Mutations in a minibinder against a Bacillus dienelactone hydrolase family protein

The target, possibly a single domain of this protein: MNQTDIQLGNIHGLLLQPTQQNKKITIVFYHGWGSSIYHQIFLGTILTNFGYTVIIPEIIYHDSRTALENHFSKPIMEQYFWKTILHTVKHDINDLFTSIYGSAYCLGHKIVVLGSSMGGFISSGAFIKDSKVDALININSSGA

The 76-residue starting binder: GLSPSELLKTQAERIIAIIRRDMGLDGRDPDSPEAKEEVRQQRIRVEAEIRANVERVLKEDPELKEKGINPADPLD

Modelled complex:
Amino acid sequence: MNQTDIQLGNIHGLLLQPTQQNKKITIVFYHGWGSSIYHQIFLGTILTNFGYTVIIPEIIYHDSRTALENHFSKPIMEQYFWKTILHTVKHDINDLFTSIYGSAYCLGHKIVVLGSSMGGFISSGAFIKDSKVDALININSSGA
Amino acid sequence: GLSPSELLKTQAERIIAIIRRDMGLDGRDPDSPEAKEEVRQQRIRVEAEIRANVERVLKEDPELKEKGINPADPLD
């Protein structure tokens, strides 16, 4: 498994690439509220072992994108949970996926969006907004 | 049930059923008309869910309307 930092338009993320079999399937993974792209490396590594390319984009209010100090306090969750989802779907998706479709890493790949919790809502939005996304997979998407 | 962290790890087990049989969304040929129809049906269901969720959220937090969110086309 090869891990690299990538810039997809204005969005920083992790690229995880298989070193053995390459199934030519890219999984764009959106993590849950209060997590980080770096917390997803274990799952991402497992995915690459099955031959998937994995992109883990930074989500607003996480990592380098104006990270909040306490994601799980009630005032912060109430103010930012849906704001984060809606900002991501409304403002981030088009640029991110345009960069994915133009990238050499994903040439000829089928595209899956995979989301966990908050990331499940984001993945569903991406799936609806971009008809070139080939599949949607949600992990625990009930909105926690 | 399991904690959200434990559930996430459990749900990652079997790698989402080998990414739902490498995107045929279970036992279908991923390049078949049947798999494409399943994805089309999923889009219809997901779009309806998004509309319902956005309408509920805007009822509970009207300030989100000030950010230009349209319940009929929330992704615009």

The site was largely hydrophobic, with lysines around its edges. The binder's first helix lay across target I27, I46, F50, Y52, V112 and I137. Its second helix met target S124, F127 and I128, and its short third helix and tail reached target L86, V89 and K90. All structures and binding effects here were computed rather than measured, and may be mistaken. Each variant was built on and compared with the reference, the best design up to that point.

In terms of predicted binding, R20→Y with D76→W made the binder far inferior to the reference. Binder R20 had rested against target I137, whereas the tyrosine found no steady partner. The terminal aspartate had only grazed target K90, and the tryptophan reached target V89. The pose shifted, and binder D22 lost its salt bridge to target K23. The damage could not be assigned to either mutation alone.

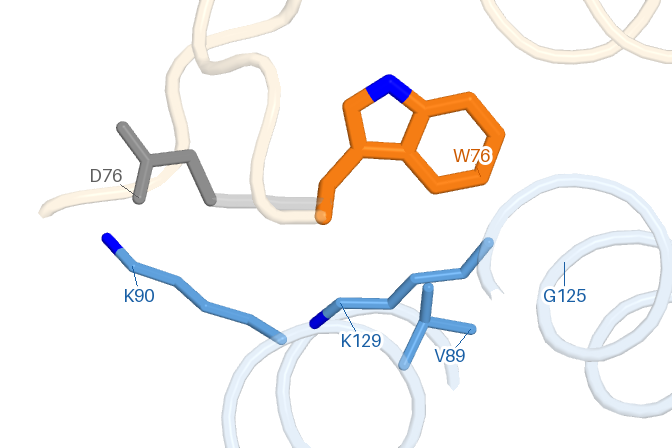
D76→W near target V89, K90, G125 and K129, with the old binder laid onto the new pose, the old side chain gray, the new one orange and target residues blue. Dashes in these pictures mark polar contacts in a single prediction; the text follows the consensus of the predictions, so the two can differ.

Following L64→K and L75→R, the target was expected to be bound worse than by the reference. Binder L64 had lain against target L86, while L75 had touched target V89, G125 and I128 and made a backbone hydrogen bond to target K129. Neither replacement held a contact, and the pose moved. Positive charges probably suited these nonpolar patches poorly, especially with target lysines nearby.

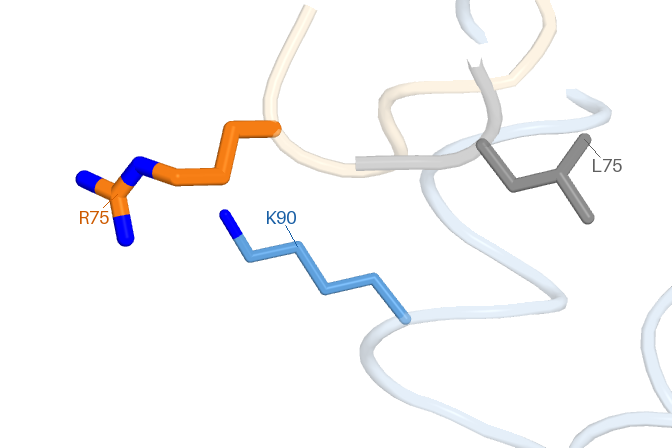
L75→R near target K90, with the old binder laid onto the new pose.

The sequence containing G68→E bound the target about as tightly as the reference in the model. The glycine's backbone hydrogen bond to target K90 gave way to glutamate contact with target L86, and binder L75 slipped off target V89. Gains and losses may have roughly cancelled.

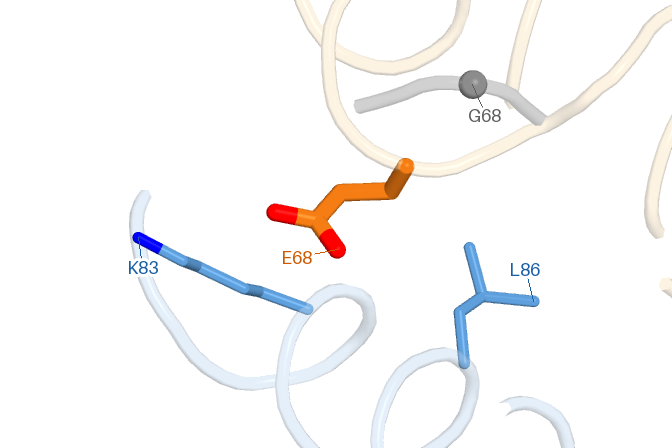
G68→E near target K83 and L86, with the old binder laid onto the new pose.

When L75→H was examined, predicted binding was greatly diminished. Histidine kept none of the leucine's contacts around target V89, I128 and K129. The pose shifted, and binder G68 lost its hydrogen bond to target K90. This single mutation suggested that the leucine anchored the tail, a job that neither polar replacement had taken over.

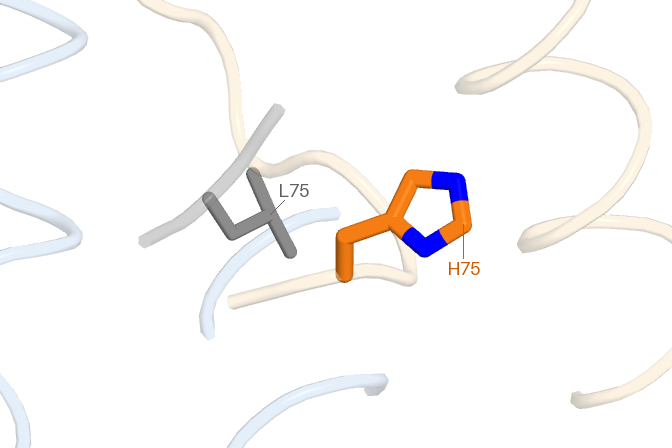
L75→H, with the old binder laid onto the new pose and no target residue close enough to draw.

With I19→Y, the binder was predicted to hold the target far more loosely. Binder I19 had nestled among target I27, Y52 and V112, and the tyrosine variant could not be placed on the target with confidence. A compact aliphatic side chain probably fitted there better than an aromatic ring, although no reliable contacts were available to show why.

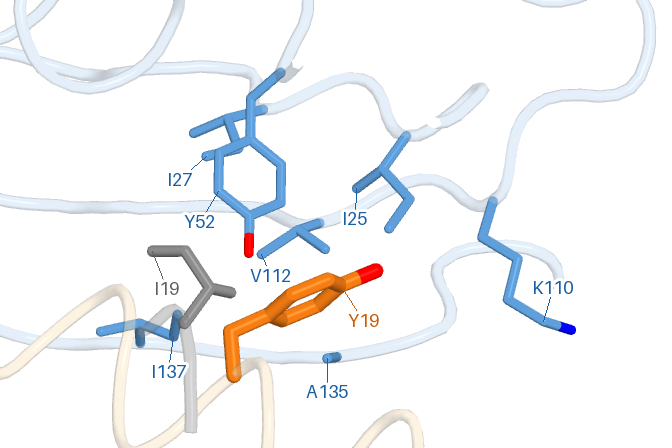
I19→Y with target I25, I27, Y52, K110, V112, A135 and I137.

Modelled binding after I18→R remained comparable. Like the isoleucine, the arginine leaned on target F50, plausibly through its aliphatic stem. It added a backbone hydrogen bond with target Y52 but brought positive charge close to target K23, which may have offset any benefit.

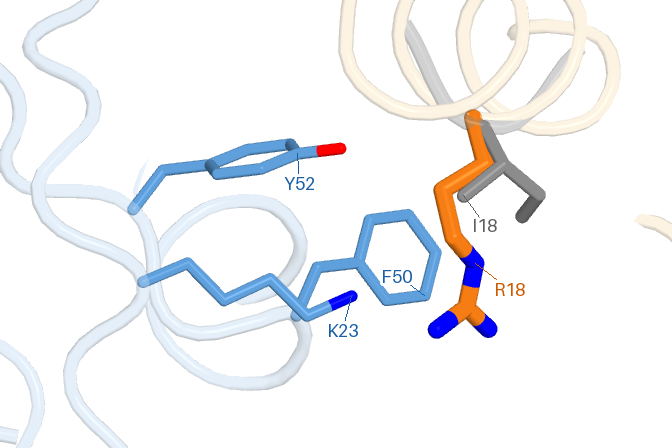
I18→R with target K23, F50 and Y52.

M23→L made the binder inferior to the reference in predicted binding. The methionine had spanned target I25, K110, V112, D134 and A135, of which leucine kept only K110 and V112. Binder E47 also lost touch with target I128. In this pose, and with no other change, the shorter branched side chain apparently covered too little of the patch.

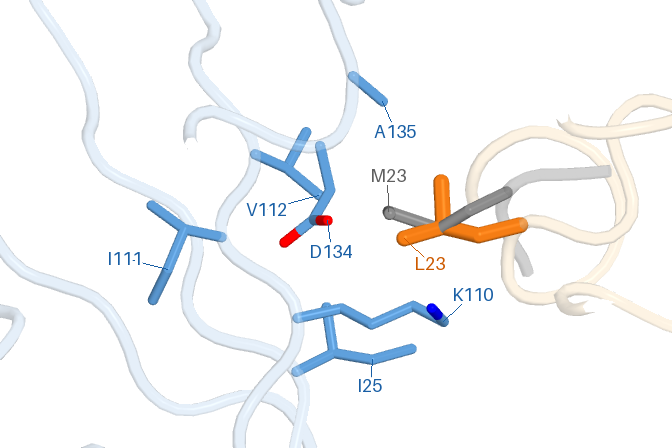
M23→L with target I25, K110, I111, V112, D134 and A135.

Following I15→L and P30→Q, the target was expected to be bound far worse. Binder I15 had sat against target I46 and F50, while P30 had only brushed target K110. The variant had no dependable docked position. Altered branching at position 15 or the loss of a loop-stiffening proline could have been responsible, and the pair did not separate these possibilities.

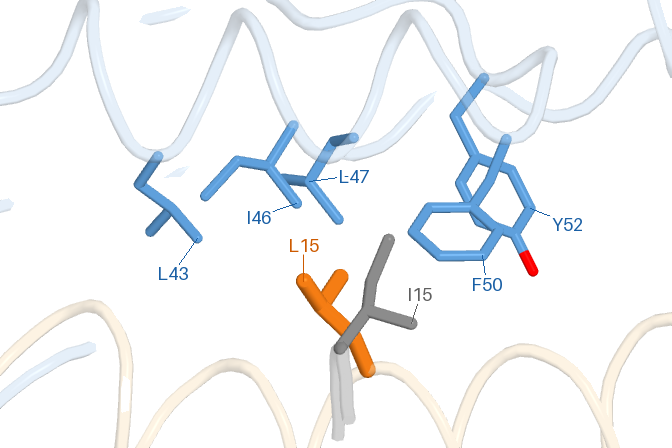
I15→L with target L43, I46, L47, F50 and Y52.

The sequence containing I15→D and E47→D was predicted to bind more loosely. Binder D15 gave up the isoleucine's contacts with target I46 and F50, whereas D47 still touched target I128, as the glutamate had. A carboxylate facing a hydrophobic patch made position 15 the likelier cause, though neither mutation was tested alone.

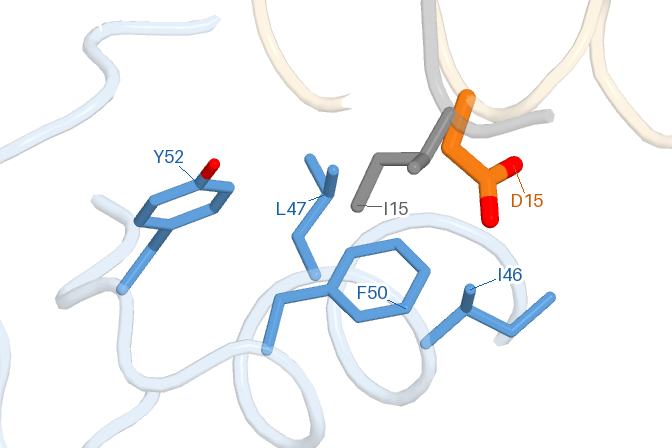
I15→D with target I46, L47, F50 and Y52.

When L8→N and Q11→Y were examined together, computed binding was essentially unaffected. Binder position 8 had no steady partner before or after, and the tyrosine dropped the contact Q11 had made with target I139. This end of the first helix seemed to contribute little in that pose.

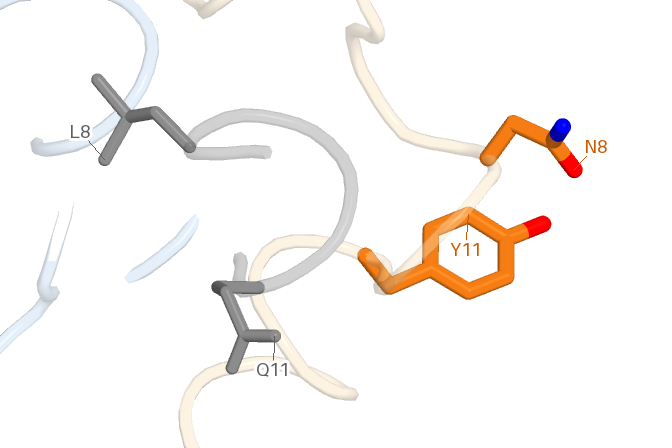
L8→N and Q11→Y, with the old binder laid onto the new pose and no target residue close enough to draw.

With L7→R, the binder was predicted to hold the target much as the reference did. Neither side chain engaged the target consistently, so the added charge presumably faced solvent.

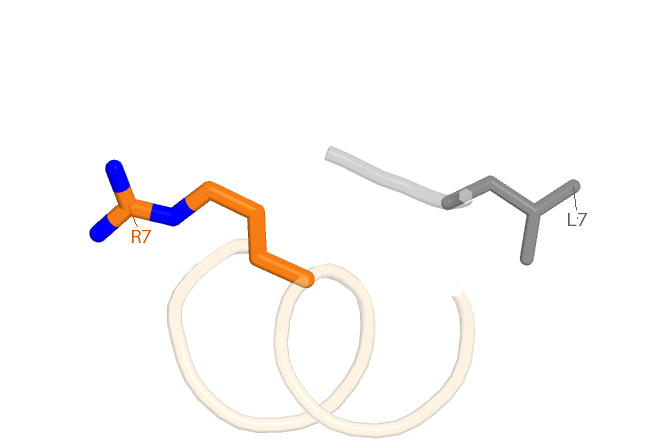
L7→R, with the old binder laid onto the new pose and no target residue close enough to draw.

Predicted binding after Q42→T remained comparable. Threonine kept the contact with target F127 but lost the glutamine's hydrogen bond to the backbone of target L136. Binder R43 also lost its bond to the backbone of target S131. Both bonds appeared dispensable, perhaps because water can readily replace exposed ones.

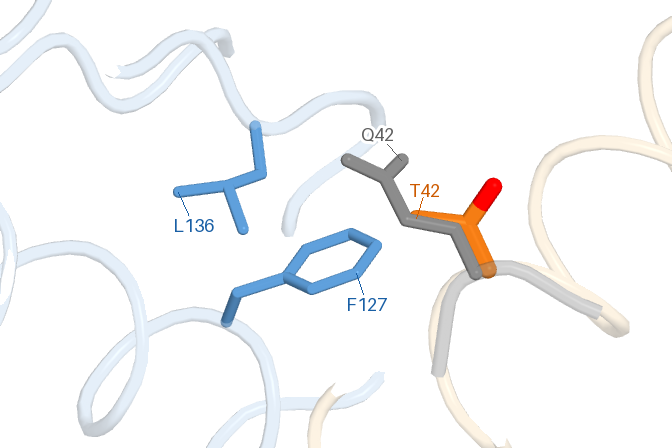
Q42→T with target F127 and L136.

In terms of modelled binding, D61→E left the binder on par with the reference. The aspartate had only skimmed target E78, and the longer acid found no lasting partner. Binder I19 picked up target I137 elsewhere, to no evident advantage.

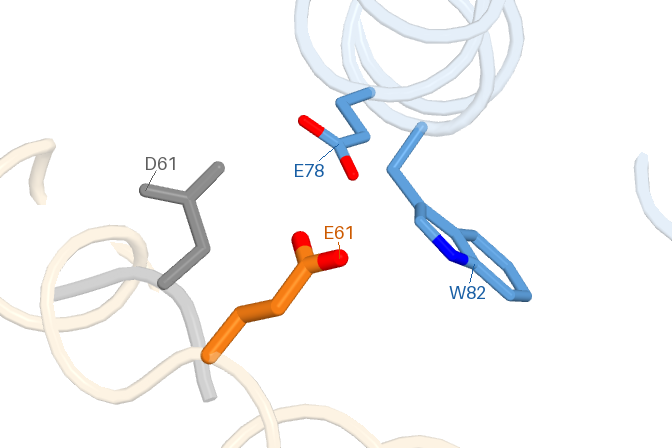
D61→E with target E78 and W82.

Following I50→M, the target was expected to be bound better than by the reference. The isoleucine had touched target S124 and I128, and methionine kept I128 while trading the serine for F121. Its longer, flexible chain probably helped by reaching that aromatic ring, a good partner for a sulfur-containing side chain. Binder I19 also gained target I137 and binder L64 gained target K83, while binder R43 lost its hydrogen bond to target S131. This variant became the reference.

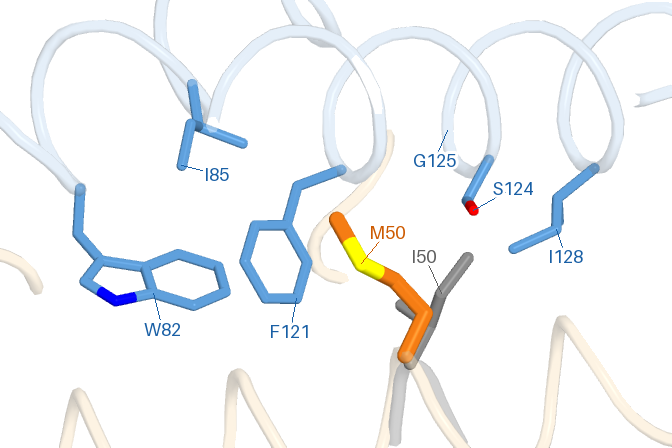
I50→M with target W82, I85, F121, S124, G125 and I128.

The sequence containing D61→E, now alongside M50, bound with about unchanged tightness in the model. Both acids made only marginal contact with target E78, again suggesting that this binder position lay at the fringe. The mutation was not kept.

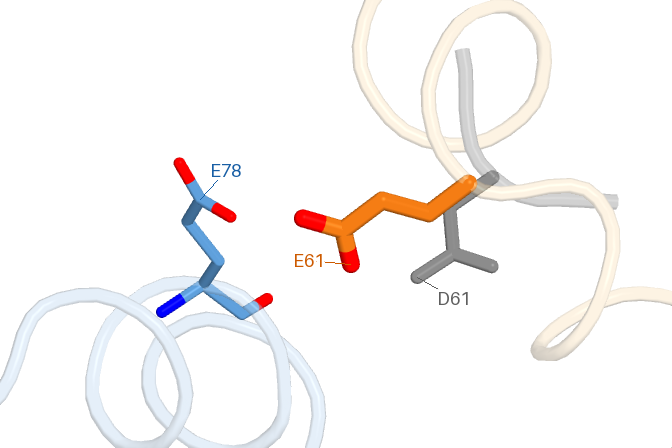
D61→E with target E78.

When P30→E and N53→I were examined, predicted binding was diminished. Binder E30 formed a salt bridge with target K110, which the proline had scarcely met. I53 lay against target W82, as the asparagine had, and binder M50 added target S124. These favorable-looking contacts did not explain the result. Losing the proline might have loosened the loop, but that was not tested alone.

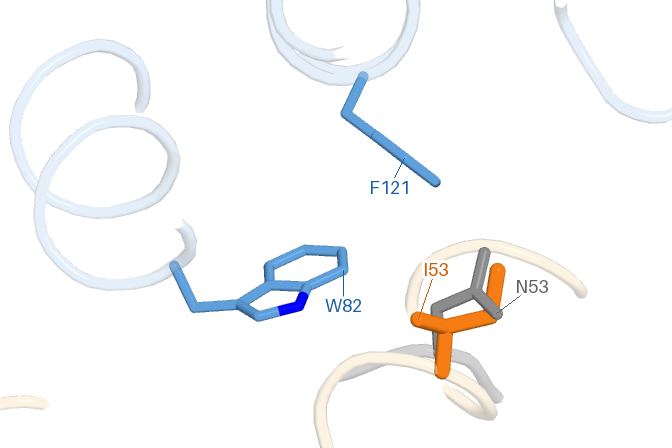
N53→I with target W82 and F121.

With I19→W, the binder was predicted to hold the target more loosely. Tryptophan retained the isoleucine's contacts with target Y52, V112 and I137, but exchanged target I27 for I25. Binder I15 also reached target I137. As with tyrosine, an aromatic ring seemed a poorer fit, although size alone could not be the explanation, since the larger tryptophan did less harm.

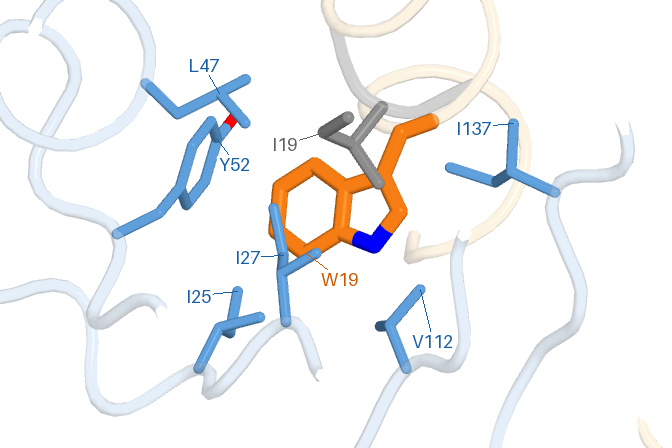
I19→W with target I25, I27, L47, Y52, V112 and I137.

Predicted binding after M23→L with L25→E improved. Binder L25 had hardly met target A135, whereas E25 made a salt bridge with target K23 and a hydrogen bond to target Y52. Binder L23 touched target I25 and K110, giving up the methionine's reach to V112, D134 and A135. The pose shifted, bringing binder L8 onto target F42, binder A12 onto target I46 and binder I15 onto target L43.

M23→L alone had been unfavorable in the earlier background, so the gain probably came from the glutamate or from the pair acting together. The new polar contacts may have steadied a position in which more of the first helix met the target. Both mutations joined M50 in the new reference.

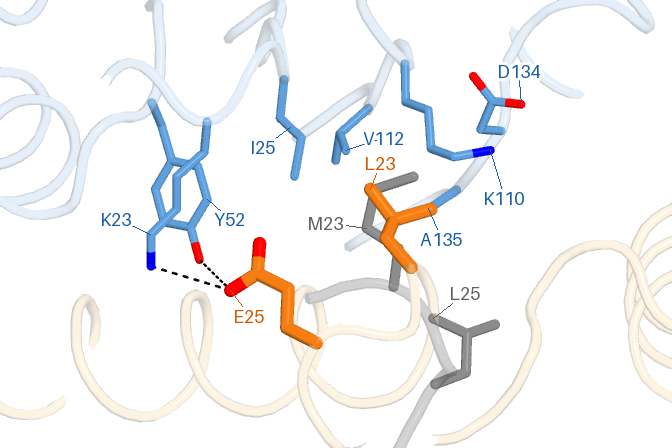
M23→L and L25→E with target K23, I25, Y52, K110, V112, D134 and A135.

In terms of predicted binding, I16→Y with I18→E made the binder far inferior to the reference. In the shifted pose, binder I16 had lain against target L47, F50 and Y52, and binder I18 against target I137. Tyrosine kept only F50, and glutamate was left at the margin of I137. The recently gained contacts of binder L8, A12 and I15 disappeared too. Either the bulky ring or the charge beside a nonpolar surface could have unseated the helix.

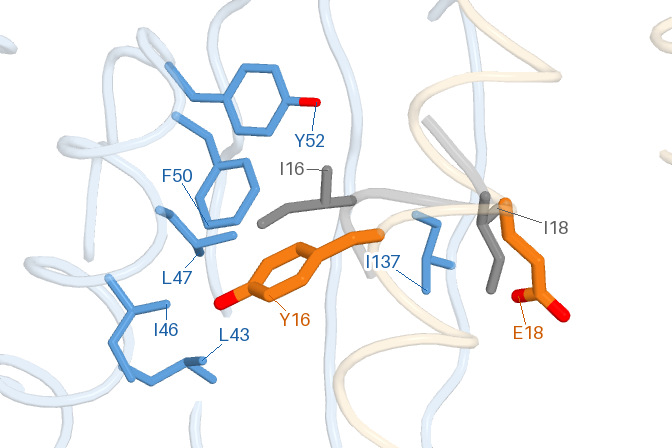
I16→Y and I18→E with target L43, I46, L47, F50, Y52 and I137.

The best design overall carried M23→L, L25→E and I50→M. It had a confidently modelled interface and was predicted to bind far better than the starting binder.

Its sequence: GLSPSELLKTQAERIIAIIRRDLGEDGRDPDSPEAKEEVRQQRIRVEAEMRANVERVLKEDPELKEKGINPADPLD

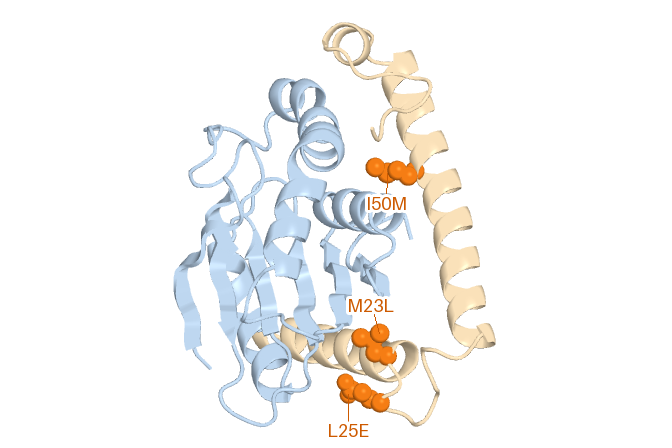
The whole final complex, with the target pale blue, the binder pale orange and side chains that differ from the start as orange spheres.

For this target, the predictions favored an aliphatic face on the binder's first helix. Binder I15, I16, I18 and I19 covered the surface formed by target I25, I27, L43, L47, F50, Y52, I137 and I139. The evidence for isoleucine was clearest at position 19, since mutations at 15 and 16 always came in pairs. At the edge, an acid at binder position 25 complemented target K23 and Y52, and leucine at 23 was favored only in its company.

On the second helix, the predictions favored a long, flexible hydrophobic side chain at position 50, reaching target F121 and I128. Binder V39, R43 and V46 also met the patch around target F127 and I128, but were never varied. The tail was best served by leucine at 75, against target V89 and I128. Binder positions 7, 42, 61 and 68 tolerated the substitutions tried, as did 8, 11 and 18 before the first helix shifted.

The predictions argued against aromatic rings at binder position 19, polar or charged residues at 75 and, less certainly, acids on the first helix's nonpolar face or replacement of P30. An added salt bridge was no guarantee of better predicted binding, and the favored design gained its bridge together with broader hydrophobic contact.